The target is a cytochrome P460 family protein from an unclassified Bradyrhizobium.

Target sequence: MIAQFGPSLVRGQTARAASPIFGVTIPDGYRDWKMIAVAHEEGLDELRGVLGNNVAVKAYQQGTLPFPDGTILVKLAWKHVPVEGLDGAFVTGAATTVQVMVKDANKYAATGGWGFGRFVDGMPVDEMQHRTCLPCHEAHVRDHDLVFTRFAR

Starting minibinder sequence: DEERERLRAMLEERLEAIAEGGLEELASENMSKFELEGLAIVIAREYGIDYEDLVREENVTDPKVALHLVLRQMMRDGRIEDNDELNEEYERAR

Predicted complex (target, then binder):
Amino acid sequence: MIAQFGPSLVRGQTARAASPIFGVTIPDGYRDWKMIAVAHEEGLDELRGVLGNNVAVKAYQQGTLPFPDGTILVKLAWKHVPVEGLDGAFVTGAATTVQVMVKDANKYAATGGWGFGRFVDGMPVDEMQHRTCLPCHEAHVRDHDLVFTRFAR
Amino acid sequence: DEERERLRAMLEERLEAIAEGGLEELASENMSKFELEGLAIVIAREYGIDYEDLVREENVTDPKVALHLVLRQMMRDGRIEDNDELNEEYERAR
């Protein structure tokens, strides 16, 4: 059985829906934050950028690990769209996902101090998808405080 | 216990969706490599499979192939029904 609860997202913005398990929301004003890095994943036709709040930016600039409490990272993804008339060149198209990591050592003690949120059209994905976040990060980036993103100077 | 039972129920629902639609459709549409590996690890942990040993023994680094390995091990262990479509997907992916 497939059940759909909650309001339609045709307006393009959410009422600050929180992710399951972690209670993370999309931060207000995050689109004005500084870029930390870009990312590419083969096999997805997406362009991705990572933004960080002031705490995040300072931590990256200073090389501070572990990341301090209050660090927030937001990864944005868009479909890539071919540039008409220029083979192999792409620009951003429709937004696809927003992913948020929030450092709070007390609140998120069970998950290495990190809370997670993954959002499609401003609504959090289901609980099972949120349970997949930490295991992948633990498997690959324990040595970088569970964060894949490096500073793209 | 209630949390573990809830996790098992969510996983069983996800496993049924995979059995009906296959992994190729999921991977081609919306799932990143991070999500695929995370799902493989969660499944392995819940069903007592040592994920690190499994991927190391098979020399696998592709998360889609890793998820197929975990599902294949579950079929061999009798934890899910044998599934010809998933077995064929594994052979194409490996």

Every structure and every verdict on binding below comes from computation, not from experiment.

## Mutant 1: M31W and K33H

The binder's loop residue Met31 only grazes the target's Leu44, while Lys33, in the binder's third helix, rests on the target's Glu41 and forms a backbone hydrogen bond with it.

The mutant ranks higher than the start and becomes the current lead. Trp31 lies against the target's Gln129 and Thr132, and His33 keeps the backbone bond. The broad indole ring plausibly covers more surface, though neither swap can be credited alone.

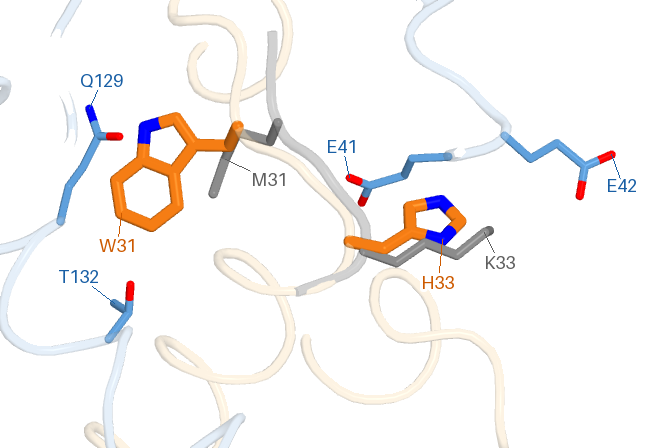
M31W and K33H near the target's Glu41, Gln129 and Thr132, with old side chains gray, new ones orange and target residues blue. Dashes in these pictures mark polar contacts in a single prediction; the text counts only contacts that most of the models share.

## Mutant 2: E35D

Glu35, in the binder's third helix, leans on the target's Arg118 and forms a salt bridge with it.

Shortening it ranks lower than the current lead. Asp35 keeps the bridge and gains a hydrogen bond to the target's Gln129, but no longer packs against Arg118. Glutamate's extra methylene may matter more than the added bond.

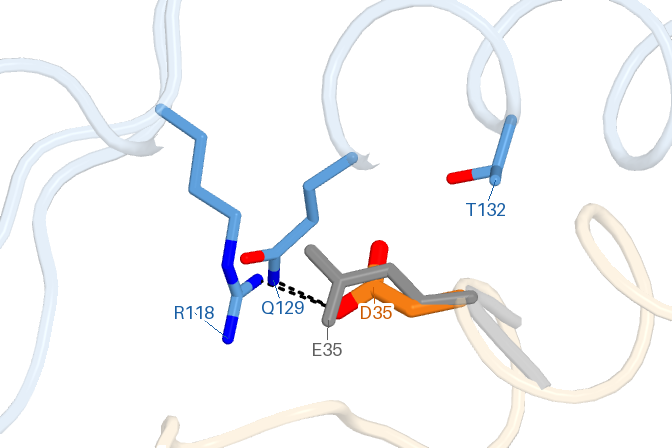
E35D with the target's Arg118, Gln129 and Thr132.

## Mutant 3: F34Y

The ring of Phe34, in the same binder helix, sits against the target's Cys136 and Phe148.

Tyrosine ranks higher, and this mutant is now the current lead. Its partners are unchanged, so the contacts do not explain what the hydroxyl adds.

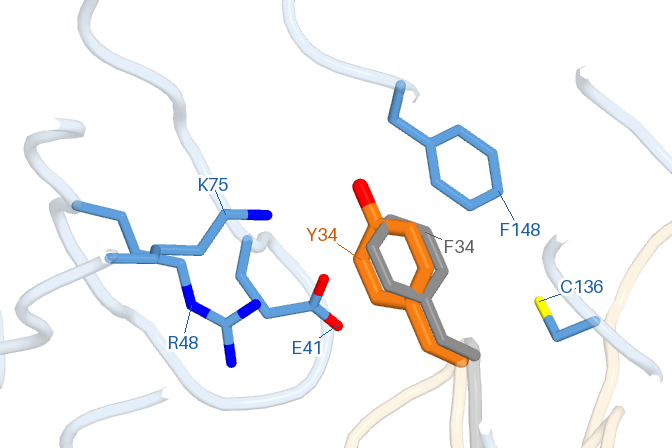
F34Y with the target's Glu41, Arg48, Lys75, Cys136 and Phe148.

## Mutant 4: V42A

Further along that helix, the binder's Val42 brushes the target's Met128, Arg131, Thr132 and Pro135.

The mutant ranks lower than the current lead. Ala42 makes no lasting contact with the target, suggesting that valine usefully fills space even where it touches lightly.

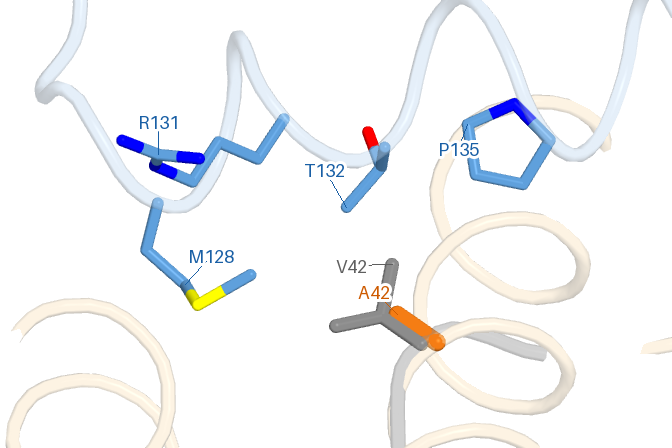
V42A with the target's Met128, Arg131, Thr132 and Pro135.

## Mutant 5: E29Q and W31M

Glu29, in the binder's second helix, hardly reaches the target's Gln129, whereas Trp31 lies against both Gln129 and Thr132.

Together the swaps rank lower than the current lead. Gln29 remains marginal, and Met31 goes back to grazing the target's Leu44. Losing the ring is the likelier cause, consistent with mutant 1, but the lost charge at 29 could contribute.

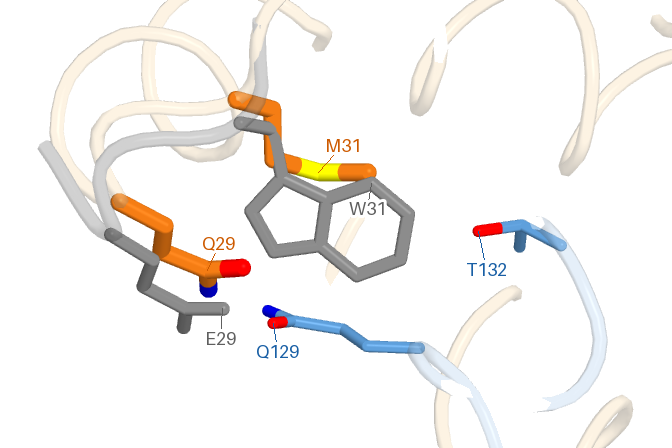
E29Q and W31M with the target's Gln129 and Thr132.

## Mutant 6: R6M

In the binder's first helix, Arg6 forms a salt bridge with the target's Glu127, while also lying near the like charge of the target's Arg131.

Methionine ranks lower than the current lead. It scarcely meets Glu127, so the bridge seems worth more than relief from the neighbouring positive charge.

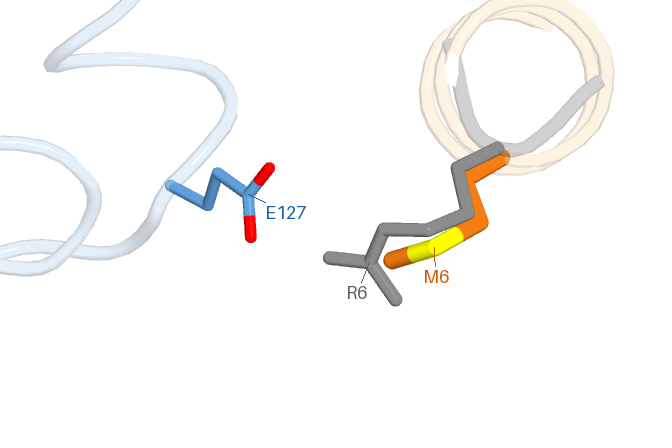
R6M with the target's Glu127.

## Mutant 7: R6N

The binder's Arg6, which pairs with the target's Glu127, now becomes a short, neutral amide.

This mutant ranks lower than the current lead. Asn6 has no persistent target contact. With both a greasy and a polar replacement falling short, the position appears to need reach and positive charge.

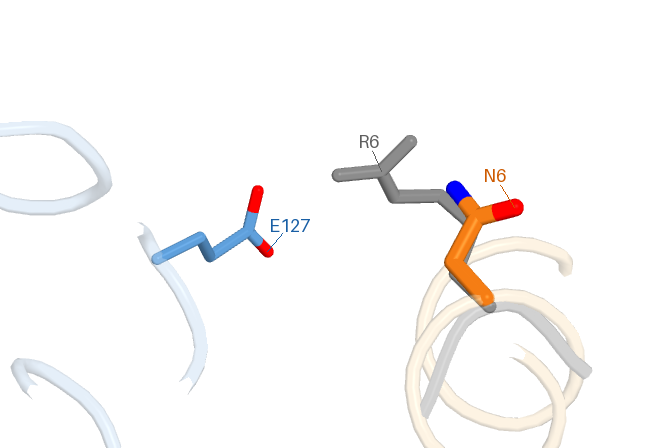
R6N with the target's Glu127.

## Mutant 8: H33R and Y34D

The binder's His33 makes the backbone bond to the target's Glu41 and touches Gly43. Next door, Tyr34 rests on the target's Cys136 and Phe148.

The pair ranks lower than the current lead. Arg33 preserves the backbone bond, but Asp34 retains only Cys136. A small charged group probably replaces a ring poorly beside Phe148, although the arginine may share responsibility.

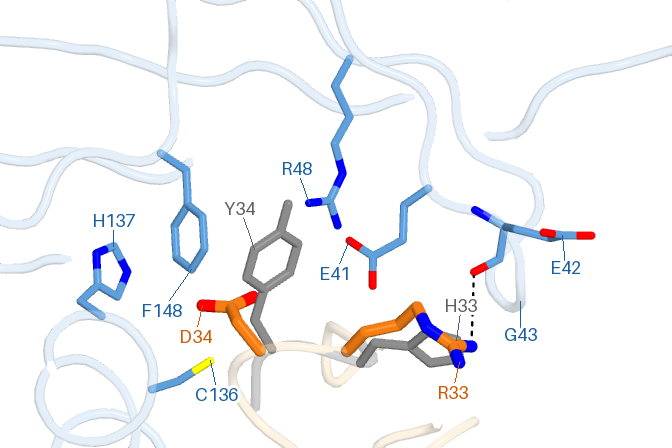
H33R and Y34D with the target's Glu41, Gly43, Cys136 and Phe148.

## Mutant 9: E37D

Glu37, in the binder's third helix, lies against the target's His140 and hydrogen-bonds to it.

Aspartate ranks higher, making this mutant the current lead. Asp37 keeps the hydrogen bond and packs against the target's Cys136 instead. Elsewhere, the binder's Leu7 settles on the target's Met128, and His33 on Glu41. A shorter side chain may let the binder seat more comfortably.

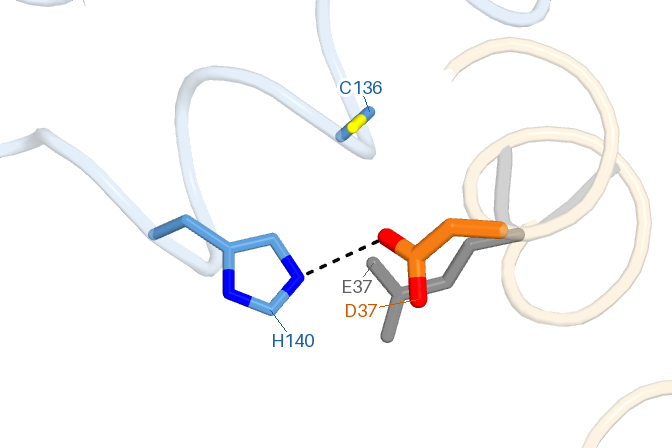
E37D with the target's Cys136 and His140.

## Mutant 10: G38N

The binder's Gly38, also in the third helix, lightly touches the target's Thr132, Pro135 and Cys136.

The mutant ranks far lower than the current lead, and no reliable bound arrangement is predicted. The helices probably approach too closely here to admit asparagine's side chain.

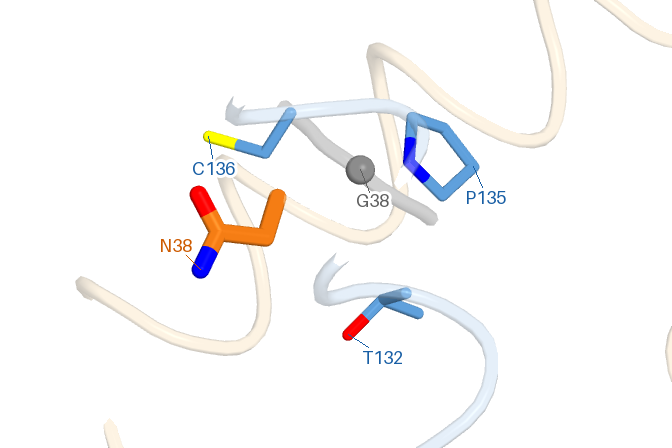
G38N with the target's Thr132, Pro135 and Cys136.

## Mutant 11: Y34V

This swap puts a branched aliphatic group in place of the binder's Tyr34, which contacts the target's Cys136 and Phe148.

Valine ranks far lower than the current lead. It still reaches the same partners, but the binder's Ser32 loses the target's Leu44, and His33 loses Gly43. Hydrophobicity alone seems insufficient: a ring may fill the site better and steady its neighbours.

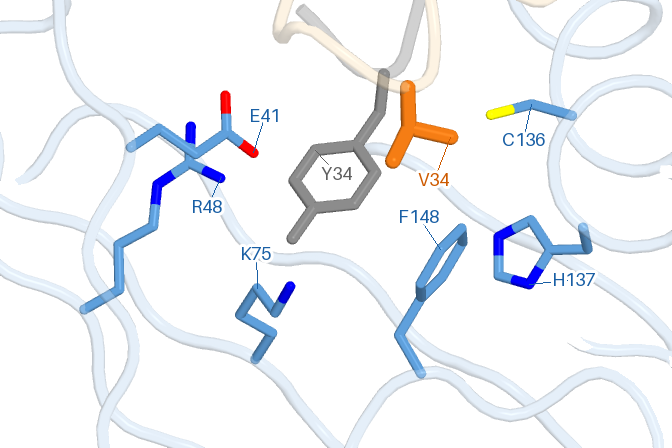
Y34V with the target's Cys136, His137 and Phe148.

## Mutant 12: L7M

Leu7, in the binder's first helix, packs against the target's Met128.

The ranking is essentially unchanged, so the current lead keeps leucine. Met7 holds on to Met128 and also reaches the target's Arg131. Either hydrophobic side chain apparently serves.

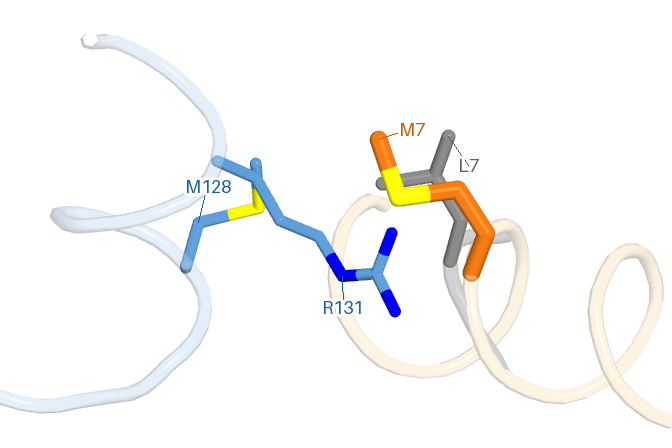
L7M with the target's Met128 and Arg131.

## Mutant 13: S32Q

The binder's loop residue Ser32 nestles against the target's Glu41 and Leu44.

Glutamine ranks far lower than the current lead. It gains a hydrogen bond to the target's Arg118 but gives up Glu41, while the binder's Asn30 loses the target's Thr97, and His33 loses Gly43. The larger side chain likely displaces the loop.

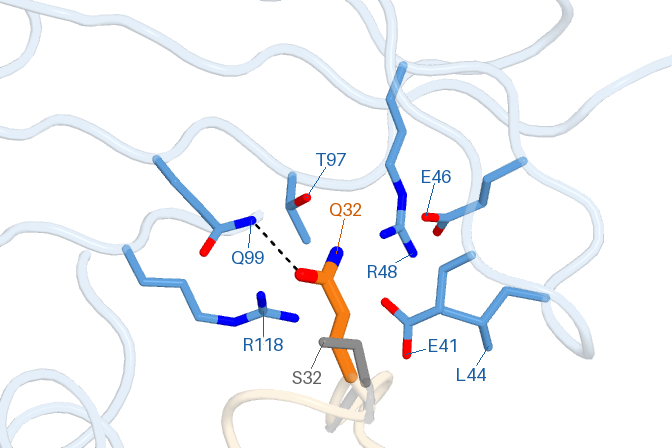
S32Q with the target's Glu41, Leu44, Thr97 and Arg118.

## Mutant 14: M10R and I41Y

Met10, in the binder's first helix, lies against the target's Glu127 and Arg131. Ile41, in its third helix, rests on the target's Pro135.

The combination ranks far lower than the current lead. Arg10 only skims the target's Glu127 and Met128, while Tyr41 keeps Pro135 and adds Ala139. Lost packing at 10, a positive charge near Arg131 or extra bulk at 41 could each be responsible.

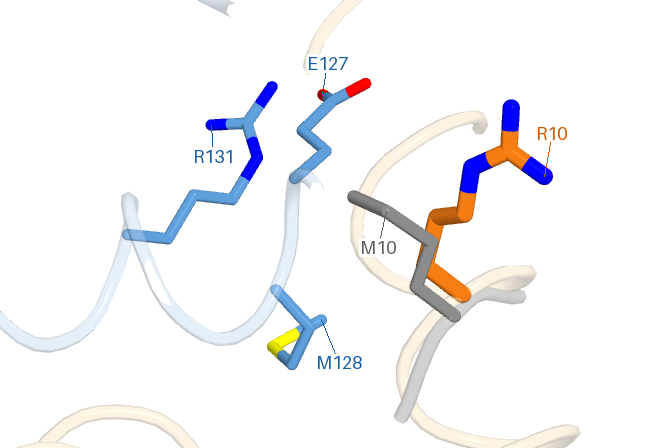
M10R with the target's Glu127, Met128 and Arg131.

## Mutant 15: L11Q and S32H

Leu11, in the binder's first helix, touches the target's Met128, and Ser32 sits against the target's Glu41 and Leu44.

This mutant ranks far lower than the current lead, and the prediction yields no trustworthy complex. Histidine may crowd the loop, as glutamine seemed to, and a polar residue at 11 may suit Met128 poorly. Their effects cannot be separated.

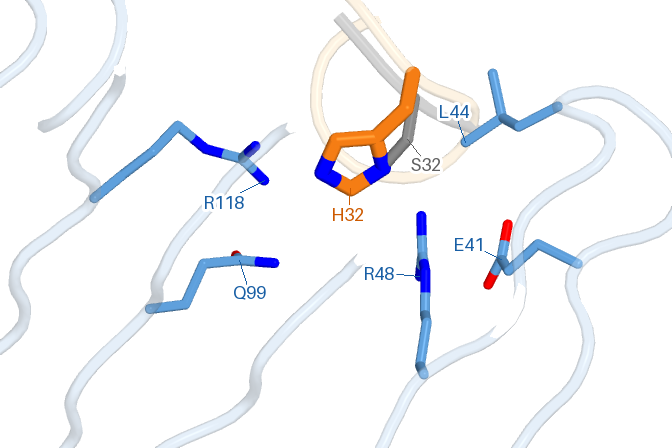
S32H with the target's Glu41, Leu44 and Arg118.

## Mutant 16: S32K

Here a long, positive side chain replaces the binder's Ser32 beside the target's Glu41 and Leu44.

Lysine ranks far lower than the current lead. It forms a salt bridge with the target's Glu46 and hydrogen bonds to Thr96 and Thr97, but approaches the positive Arg48 and Arg118. The binder's Asn30 and His33 lose the same contacts as with glutamine. Size is the likely common problem at 32, with repulsion perhaps adding to it.

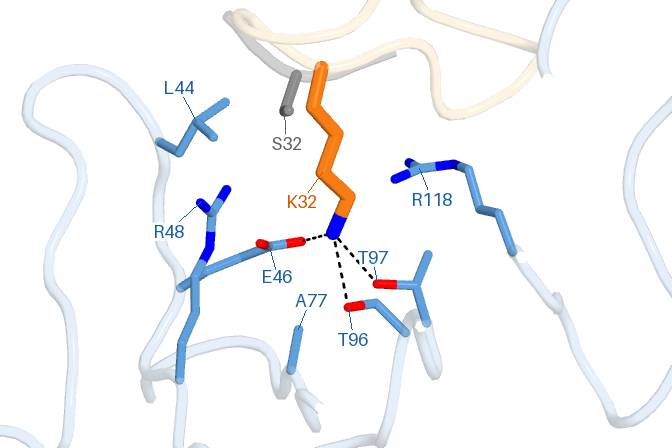
S32K with the target's Glu46, Arg48, Thr96, Thr97 and Arg118.

## Mutant 17: D37A

The binder's Asp37 touches the target's Cys136 and hydrogen-bonds to His140.

Alanine ranks about level with the current lead, which stays as it is. Ala37 makes only faint contact with these residues. The hydrogen bond thus seems dispensable, and aspartate's advantage over glutamate may come from being shorter.

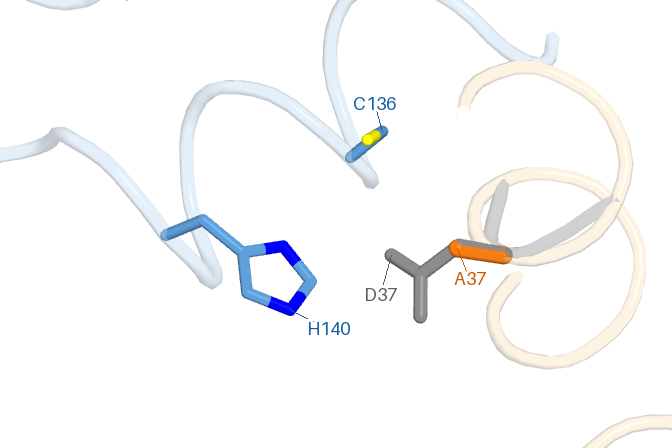
D37A with the target's Cys136 and His140.

## The resulting design

Mutant 9 is the best overall, carrying M31W, K33H, F34Y and E37D. It ranks far higher than the start, and its interface is predicted with confidence.

Final sequence: DEERERLRAMLEERLEAIAEGGLEELASENWSHYELDGLAIVIAREYGIDYEDLVREENVTDPKVALHLVLRQMMRDGRIEDNDELNEEYERAR

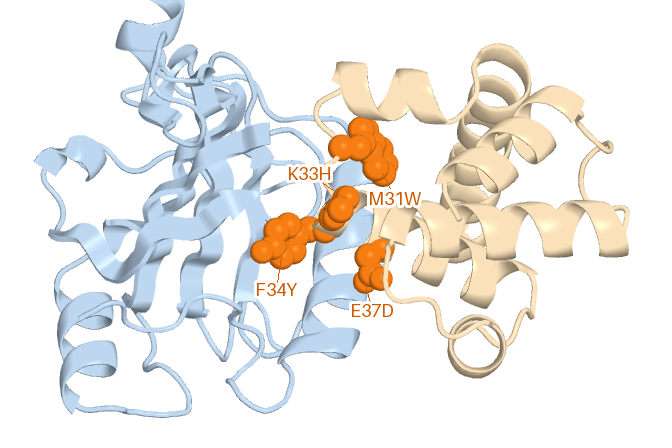
The whole final complex, with the target pale blue, the binder pale orange and side chains that differ from the start as orange spheres.

## What this target wants

The predictions favor a binder whose loop and third helix fit closely, with rings in some places and very little bulk in others. Binder position 34 prefers an aromatic, best tyrosine, against the target's Cys136 and Phe148. Tryptophan at 31, over the target's Gln129 and Thr132, also looks useful, though it was only changed alongside other swaps. Small residues are favored at binder positions 32 (serine), 37 (aspartate or alanine) and 38 (glycine).

The modelled interface also has hydrophobic binder residues at 7, 10 and 11 around the target's Glu127, Met128 and Arg131, and at 41 and 42 on Pro135. Long charged side chains are favored for the binder's Arg6, paired with the target's Glu127, and its Glu35, paired with Arg118.

The predictions argue against enlarging 32 or 38, removing the ring at 34, trimming 35 or 42, and neutralizing 6. A new hydrogen bond or salt bridge is not expected to strengthen binding if it costs the close fit around it.